Substitutions in a minibinder against 5-carboxymethyl-2-hydroxymuconate isomerase

The site on this bacterial enzyme, 5-carboxymethyl-2-hydroxymuconate isomerase, posed a problem of mixed chemistry. Its largely helical surface set methionine, alanine and valine among histidines, glutamines and aspartates, so a binder had to cover nonpolar groups without depriving polar ones of hydrogen-bond partners.

Target sequence: MPHLVIEYSANLVGFDPQTTLNHANQMLDAVGLFQEIDIKSRALACPVFQVGLADSGRGFMHARLALMPGRTPQQKSDVSQGLLHVLRQALPVLPQLHVQLSVELYELDASCYAKESMLGGEPMGN

Starting 63-residue minibinder: NSEQEAEDEEHAERLQKFIATIKRLIAKGYAKGGAKAPPVIFLKSLLRMVEGFLAAQRAKMAQ

All structures and changes in binding described here were computed, and none was measured. Each round made one substitution in the incumbent, the best design up to that point.

Round 1 applied p.Phe53Asn in the binder's second helix, and contact with the target was predicted to weaken greatly. Phe53 had rested against target Gln81. The variant could not be placed reliably, so its contacts were unknown, though asparagine may have been too short to replace the ring. The starting design remained the incumbent.

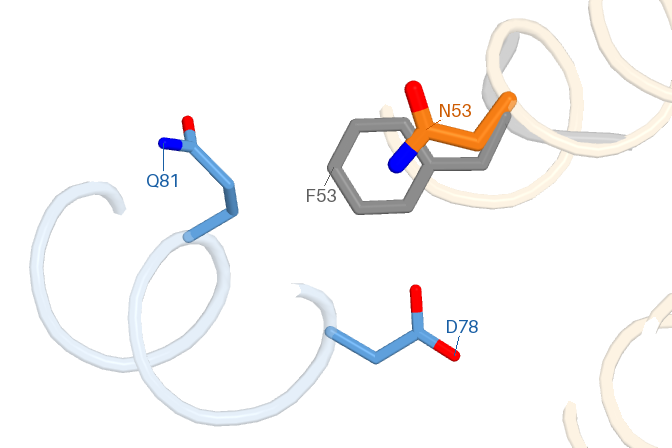
The p.Phe53Asn variant laid onto the earlier design's pose near target Asp78 and Gln81, with the old side chain gray, the new one orange and target residues blue. These views use one predicted model apiece and draw its polar contacts as dashes; the description keeps to bonds found in a majority of the models.

After p.Phe18Ile in the first helix, in round 2, the modelled binder held the target more loosely than the incumbent did. Phe18 had covered target Met27, Ala30 and Val31. Isoleucine missed Met27, although binder Met49 gained target Gly82. Nonpolar character alone was apparently insufficient, and Phe18 stayed.

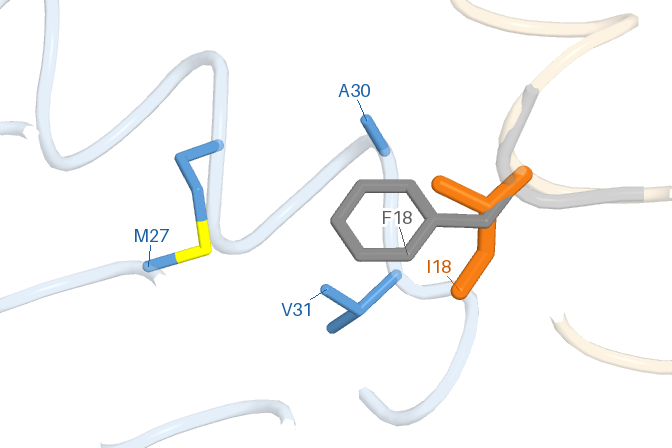
Binder p.Phe18Ile with target Met27, Ala30 and Val31.

In round 3, predicted binding after p.Met49Phe in the second helix remained comparable. Methionine had leaned on target His85, and phenylalanine met both His85 and Gln81. The wider contact brought no clear advantage and the substitution was not kept.

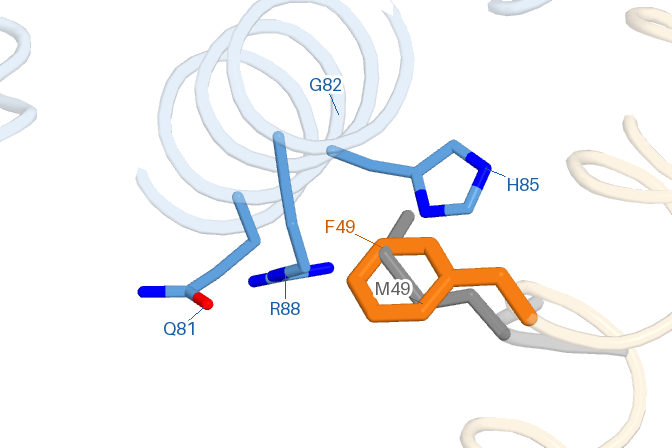
Binder p.Met49Phe with target Gln81, Gly82, His85 and Arg88.

In round 4, p.Arg14Phe in the first helix was computed to enhance affinity greatly. Arginine had lain against target Gln75. Phenylalanine kept that contact and added target Val31, Leu33 and Asp78, probably burying the valine and leucine in a way that a flexible, charged side chain could not. This variant became the incumbent.

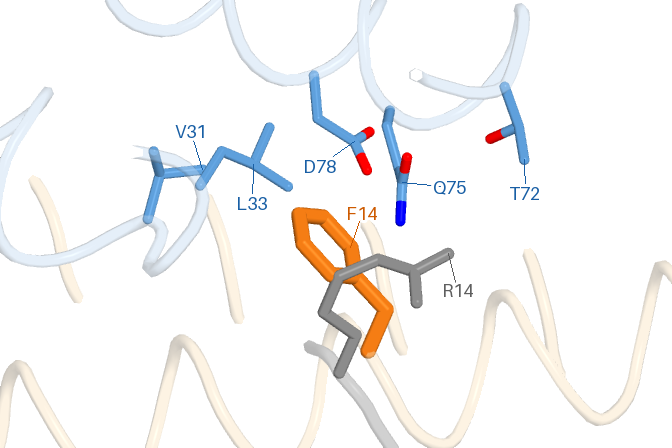
Binder p.Arg14Phe with target Val31, Leu33, Thr72, Gln75 and Asp78.

When round 5 applied p.Phe18Trp, the association was expected to weaken. Tryptophan preserved the contacts with target Met27, Ala30 and Val31 and added Asp78, while binder Phe42 gained target Gln26 and binder Met49 gained target Gly82. These contacts did not explain the decline, though the larger ring may have fitted less comfortably. Phe18 was retained.

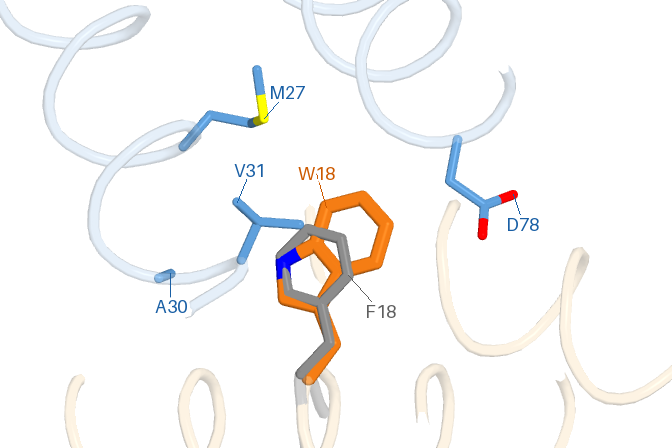
Binder p.Phe18Trp with target Met27, Ala30, Val31 and Asp78.

After p.Phe42Leu in the second helix, in round 6, the predicted hold was looser than the incumbent's. Phe42 had touched target His23 and Val86, whereas leucine touched His23 and Gln89. Binder Leu25 gained target Ala30, but binder Phe18 lost target Met27. The smaller side chain seemed to leave nonpolar surface uncovered, and it was dropped.

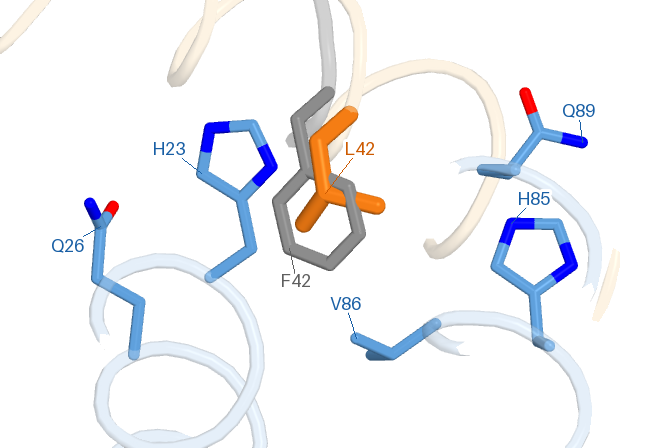
Binder p.Phe42Leu with target His23, Gln26, His85, Val86 and Gln89.

In round 7, computed binding after p.Phe18Glu deteriorated sharply. Glutamate stayed against target Ala30 and Val31 but lost Met27, as isoleucine had. The heavier penalty plausibly came from drawing a carboxylate out of water onto a nonpolar patch that offered no countercharge. The incumbent stood.

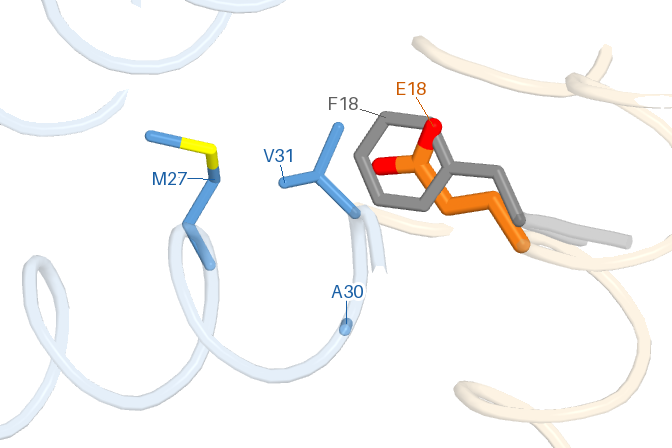
Binder p.Phe18Glu with target Met27, Ala30 and Val31.

In round 8, p.Glu7Lys in the first helix was modelled as affinity-neutral. Glutamate had only grazed target Gln74, and lysine made no lasting contact. Reversing the charge apparently mattered little this far out on the rim, and Glu7 stayed.

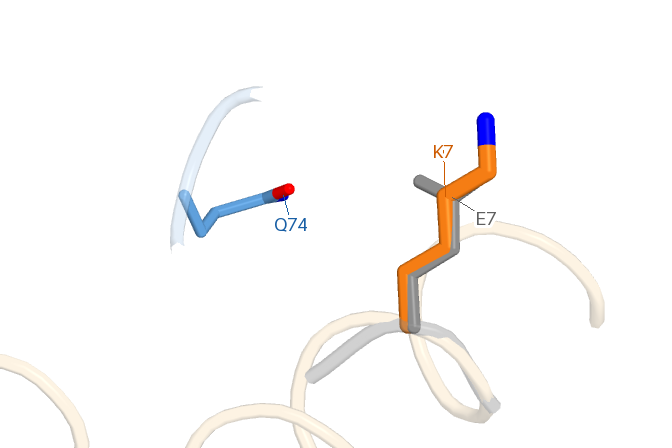
Binder p.Glu7Lys with target Gln74.

When round 9 applied p.Pro38Gln in the second helix, binding was predicted to persist essentially unchanged. Proline had brushed target His23, while glutamine settled against both Thr19 and His23. Such contact may have been worth little once a flexible side chain had been immobilized to make it. The substitution was not carried forward.

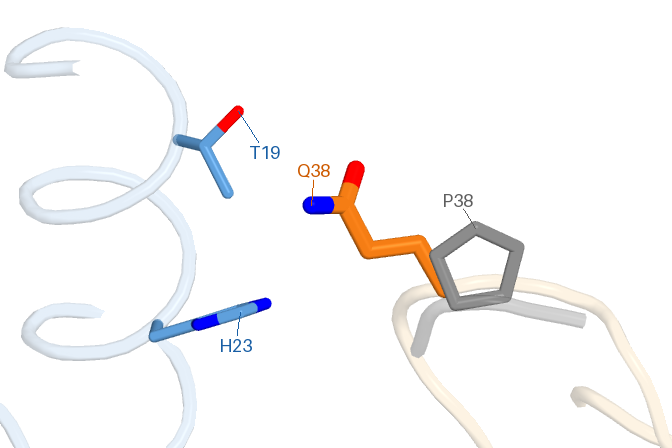
Binder p.Pro38Gln with target Thr19 and His23.

After p.Ser45Thr in the second helix, in round 10, the binder was expected to hold on about as tightly as the incumbent. Both hydroxyl-bearing residues hydrogen-bonded to target His85, which probably accounted for the tie. Threonine also met target Gln89, and binder Leu25 reached target Ala30, without evident benefit. Ser45 remained.

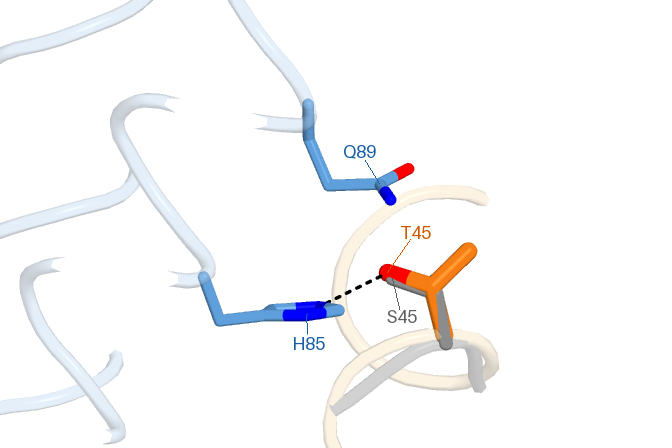
Binder p.Ser45Thr with target His85 and Gln89.

In round 11, predicted binding after p.Phe42Asn deteriorated. The ring's packing against target His23 and Val86 disappeared, and asparagine found no stable partner. Binder Pro39 and Val40 formed backbone hydrogen bonds to target Gln26 and His23, respectively, and binder Ile41 met that same histidine. However, binder Phe18 lost target Met27 and binder Met49 lost target Gln81. The rearrangement apparently could not replace the ring, so the incumbent stood.

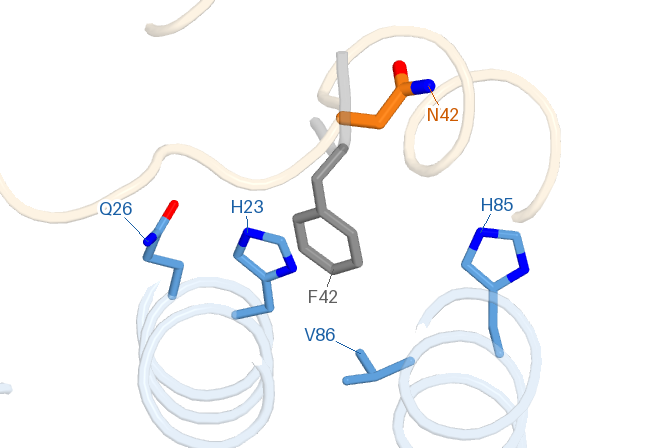
Binder p.Phe42Asn with target His23, Gln26, His85 and Val86.

In round 12, p.Thr21Arg in the first helix was predicted to enhance affinity. Threonine had contacted target Ala30, and arginine extended from there to Gly32 in a target loop. Binder Leu25 gained target Gln26 and Ala30, and binder Phe42 gained target His85, while binder Met49 lost target Gln81. No salt bridge appeared, suggesting that reach and packing mattered more than charge. This variant, carrying Phe14 and Arg21, became the incumbent.

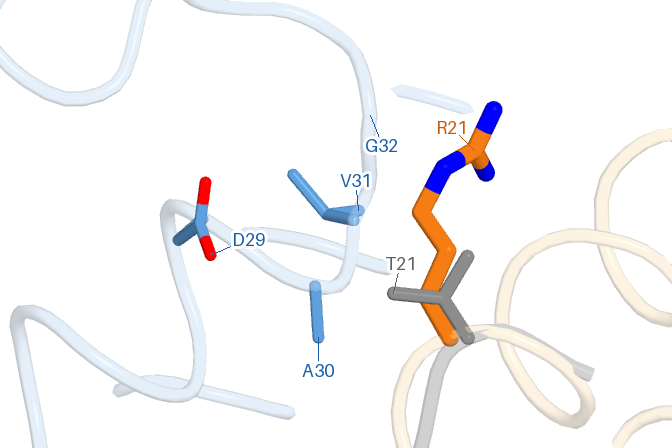
Binder p.Thr21Arg with target Asp29, Ala30, Val31 and Gly32.

When round 13 applied p.Phe42Ser, contact with the target was computed to weaken. In this incumbent, Phe42 spanned target His23, His85, Val86 and Gln89. Serine touched only His23, to which it hydrogen-bonded, and binder Leu25 lost target Ala30. The polar bond seemed a poor exchange for broad aromatic coverage, and Phe42 was kept.

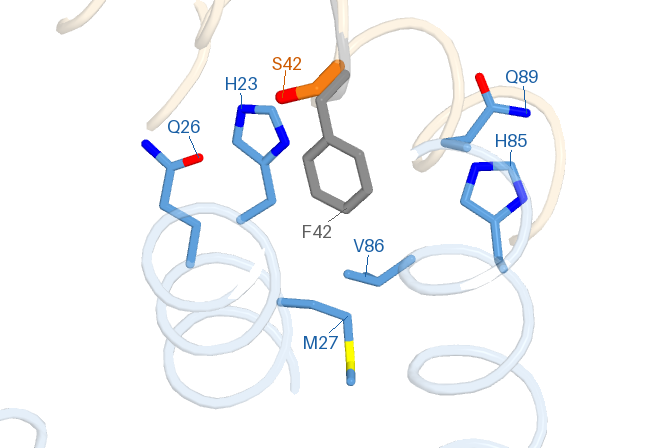
Binder p.Phe42Ser with target His23, Gln26, Met27, His85, Val86 and Gln89.

After p.Gly29Glu in the first helix, in round 14, the modelled binder held the target more tightly than the incumbent did. Glycine had made no consistent contact, whereas glutamate hydrogen-bonded to target Gln26. Binder Leu25 lost target Ala30, and binder Phe42 lost target His85. The new bond, perhaps aided by glutamate's greater preference for helices, appeared to outweigh those losses. Glu29 joined the incumbent.

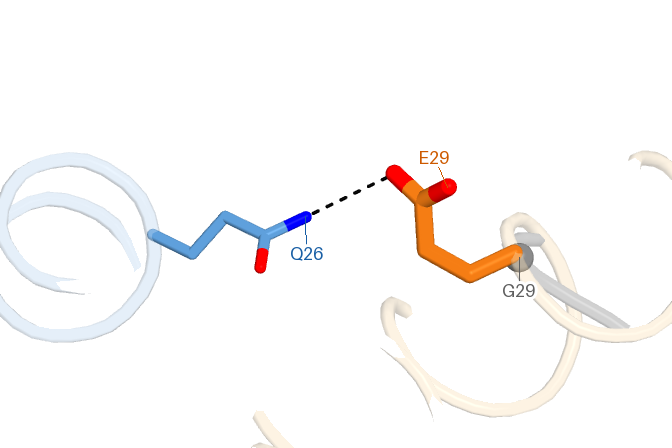
Binder p.Gly29Glu with target Gln26.

In round 15, expected binding after p.Ala31Lys in the first helix remained comparable. Neither residue engaged the target steadily, so the added charge presumably stayed in solvent. The binder kept Ala31.

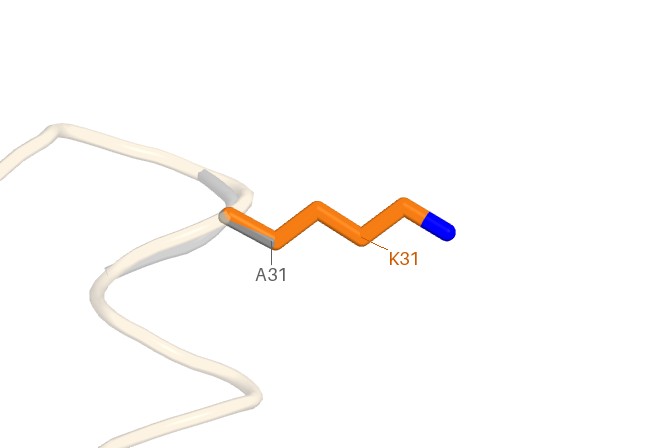
Binder p.Ala31Lys, with no target residue near enough to be drawn.

In round 16, p.Phe53Arg was computed to be affinity-neutral. Arginine preserved the ring's contact with target Gln81, hydrogen-bonded to target Ser77, and lay against target Asp78 in a salt bridge. Its length probably supplied packing that asparagine could not, while the cost of shedding water may have offset the new polar bonds. Phe53 remained.

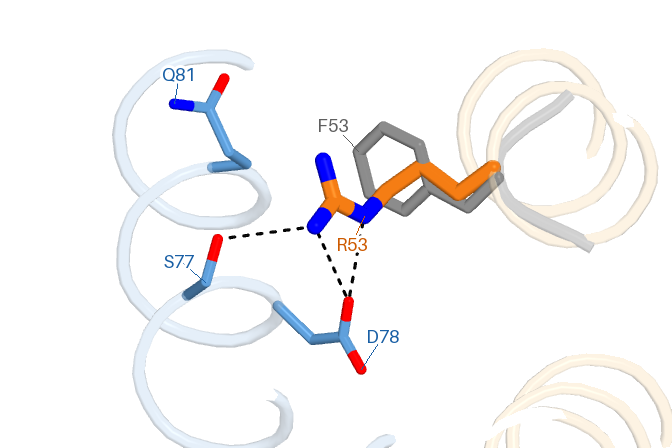
Binder p.Phe53Arg with target Ser77, Asp78 and Gln81.

When round 17 applied p.Met49Phe to the updated incumbent, binding was predicted to stay about the same. The ring again added target Gln81 to methionine's contact with His85. Binder Phe53 gained target Asp78, but binder Leu46 lost its backbone hydrogen bond to target His85, possibly an even trade. Met49 was retained.

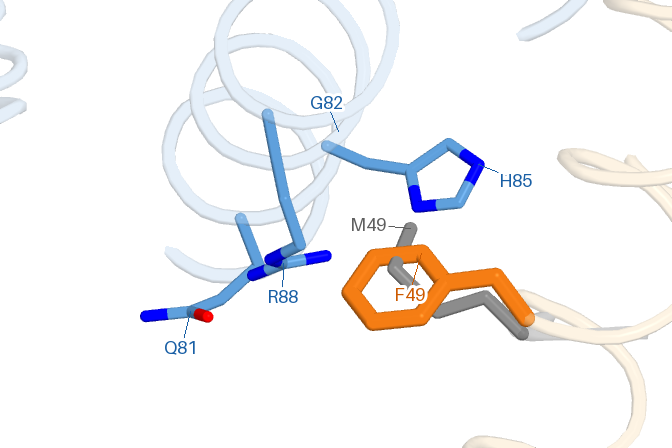
Binder p.Met49Phe in round 17, with target Gln81, Gly82, His85 and Arg88.

The best design overall was the incumbent from round 14, combining p.Arg14Phe, p.Thr21Arg and p.Gly29Glu. Its predicted binding was far better than that of the starting design, and its interface was modelled with confidence.

Final sequence: NSEQEAEDEEHAEFLQKFIARIKRLIAKEYAKGGAKAPPVIFLKSLLRMVEGFLAAQRAKMAQ

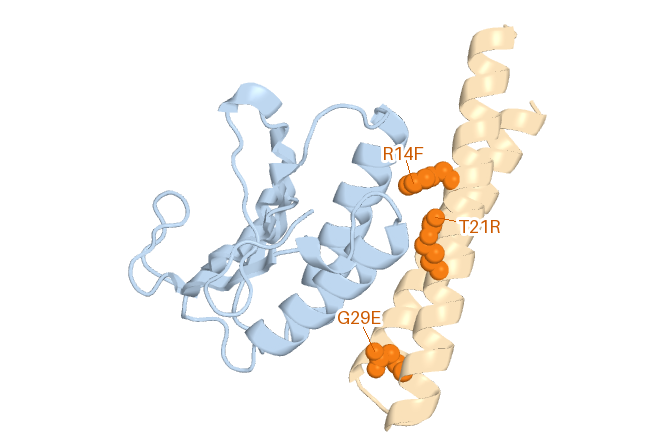
The whole final complex, with the target pale blue, the binder pale orange and the side chains that differ from the start as orange spheres.

For this target, the predictions favored an interface built on phenylalanines at binder positions 14, 18 and 42. Phe14 covered target Val31 and Leu33 and gave the largest predicted gain, Phe18 lay across target Met27, Ala30 and Val31, and Phe42 bridged target His23 and Val86. Binder position 53 appeared to need a side chain large enough to lie against target Gln81, with phenylalanine and arginine serving about equally.

Around that core, the predictions favored a long side chain at binder position 21, where arginine reached the target loop, and a hydrogen-bond partner for target Gln26 at position 29, where glutamate served. Binder His11 and Ser45 hydrogen-bonded to target Asp78 and His85, respectively, and binder Leu46 rested on target Met27 and His85, although His11 and Leu46 were never varied. The substitutions tried at binder positions 7, 31, 38, 45 and 49 made little difference. The predictions disfavored smaller side chains at position 42, isoleucine or tryptophan at 18, and most strongly asparagine at 53 or a carboxylate against the nonpolar patch at 18.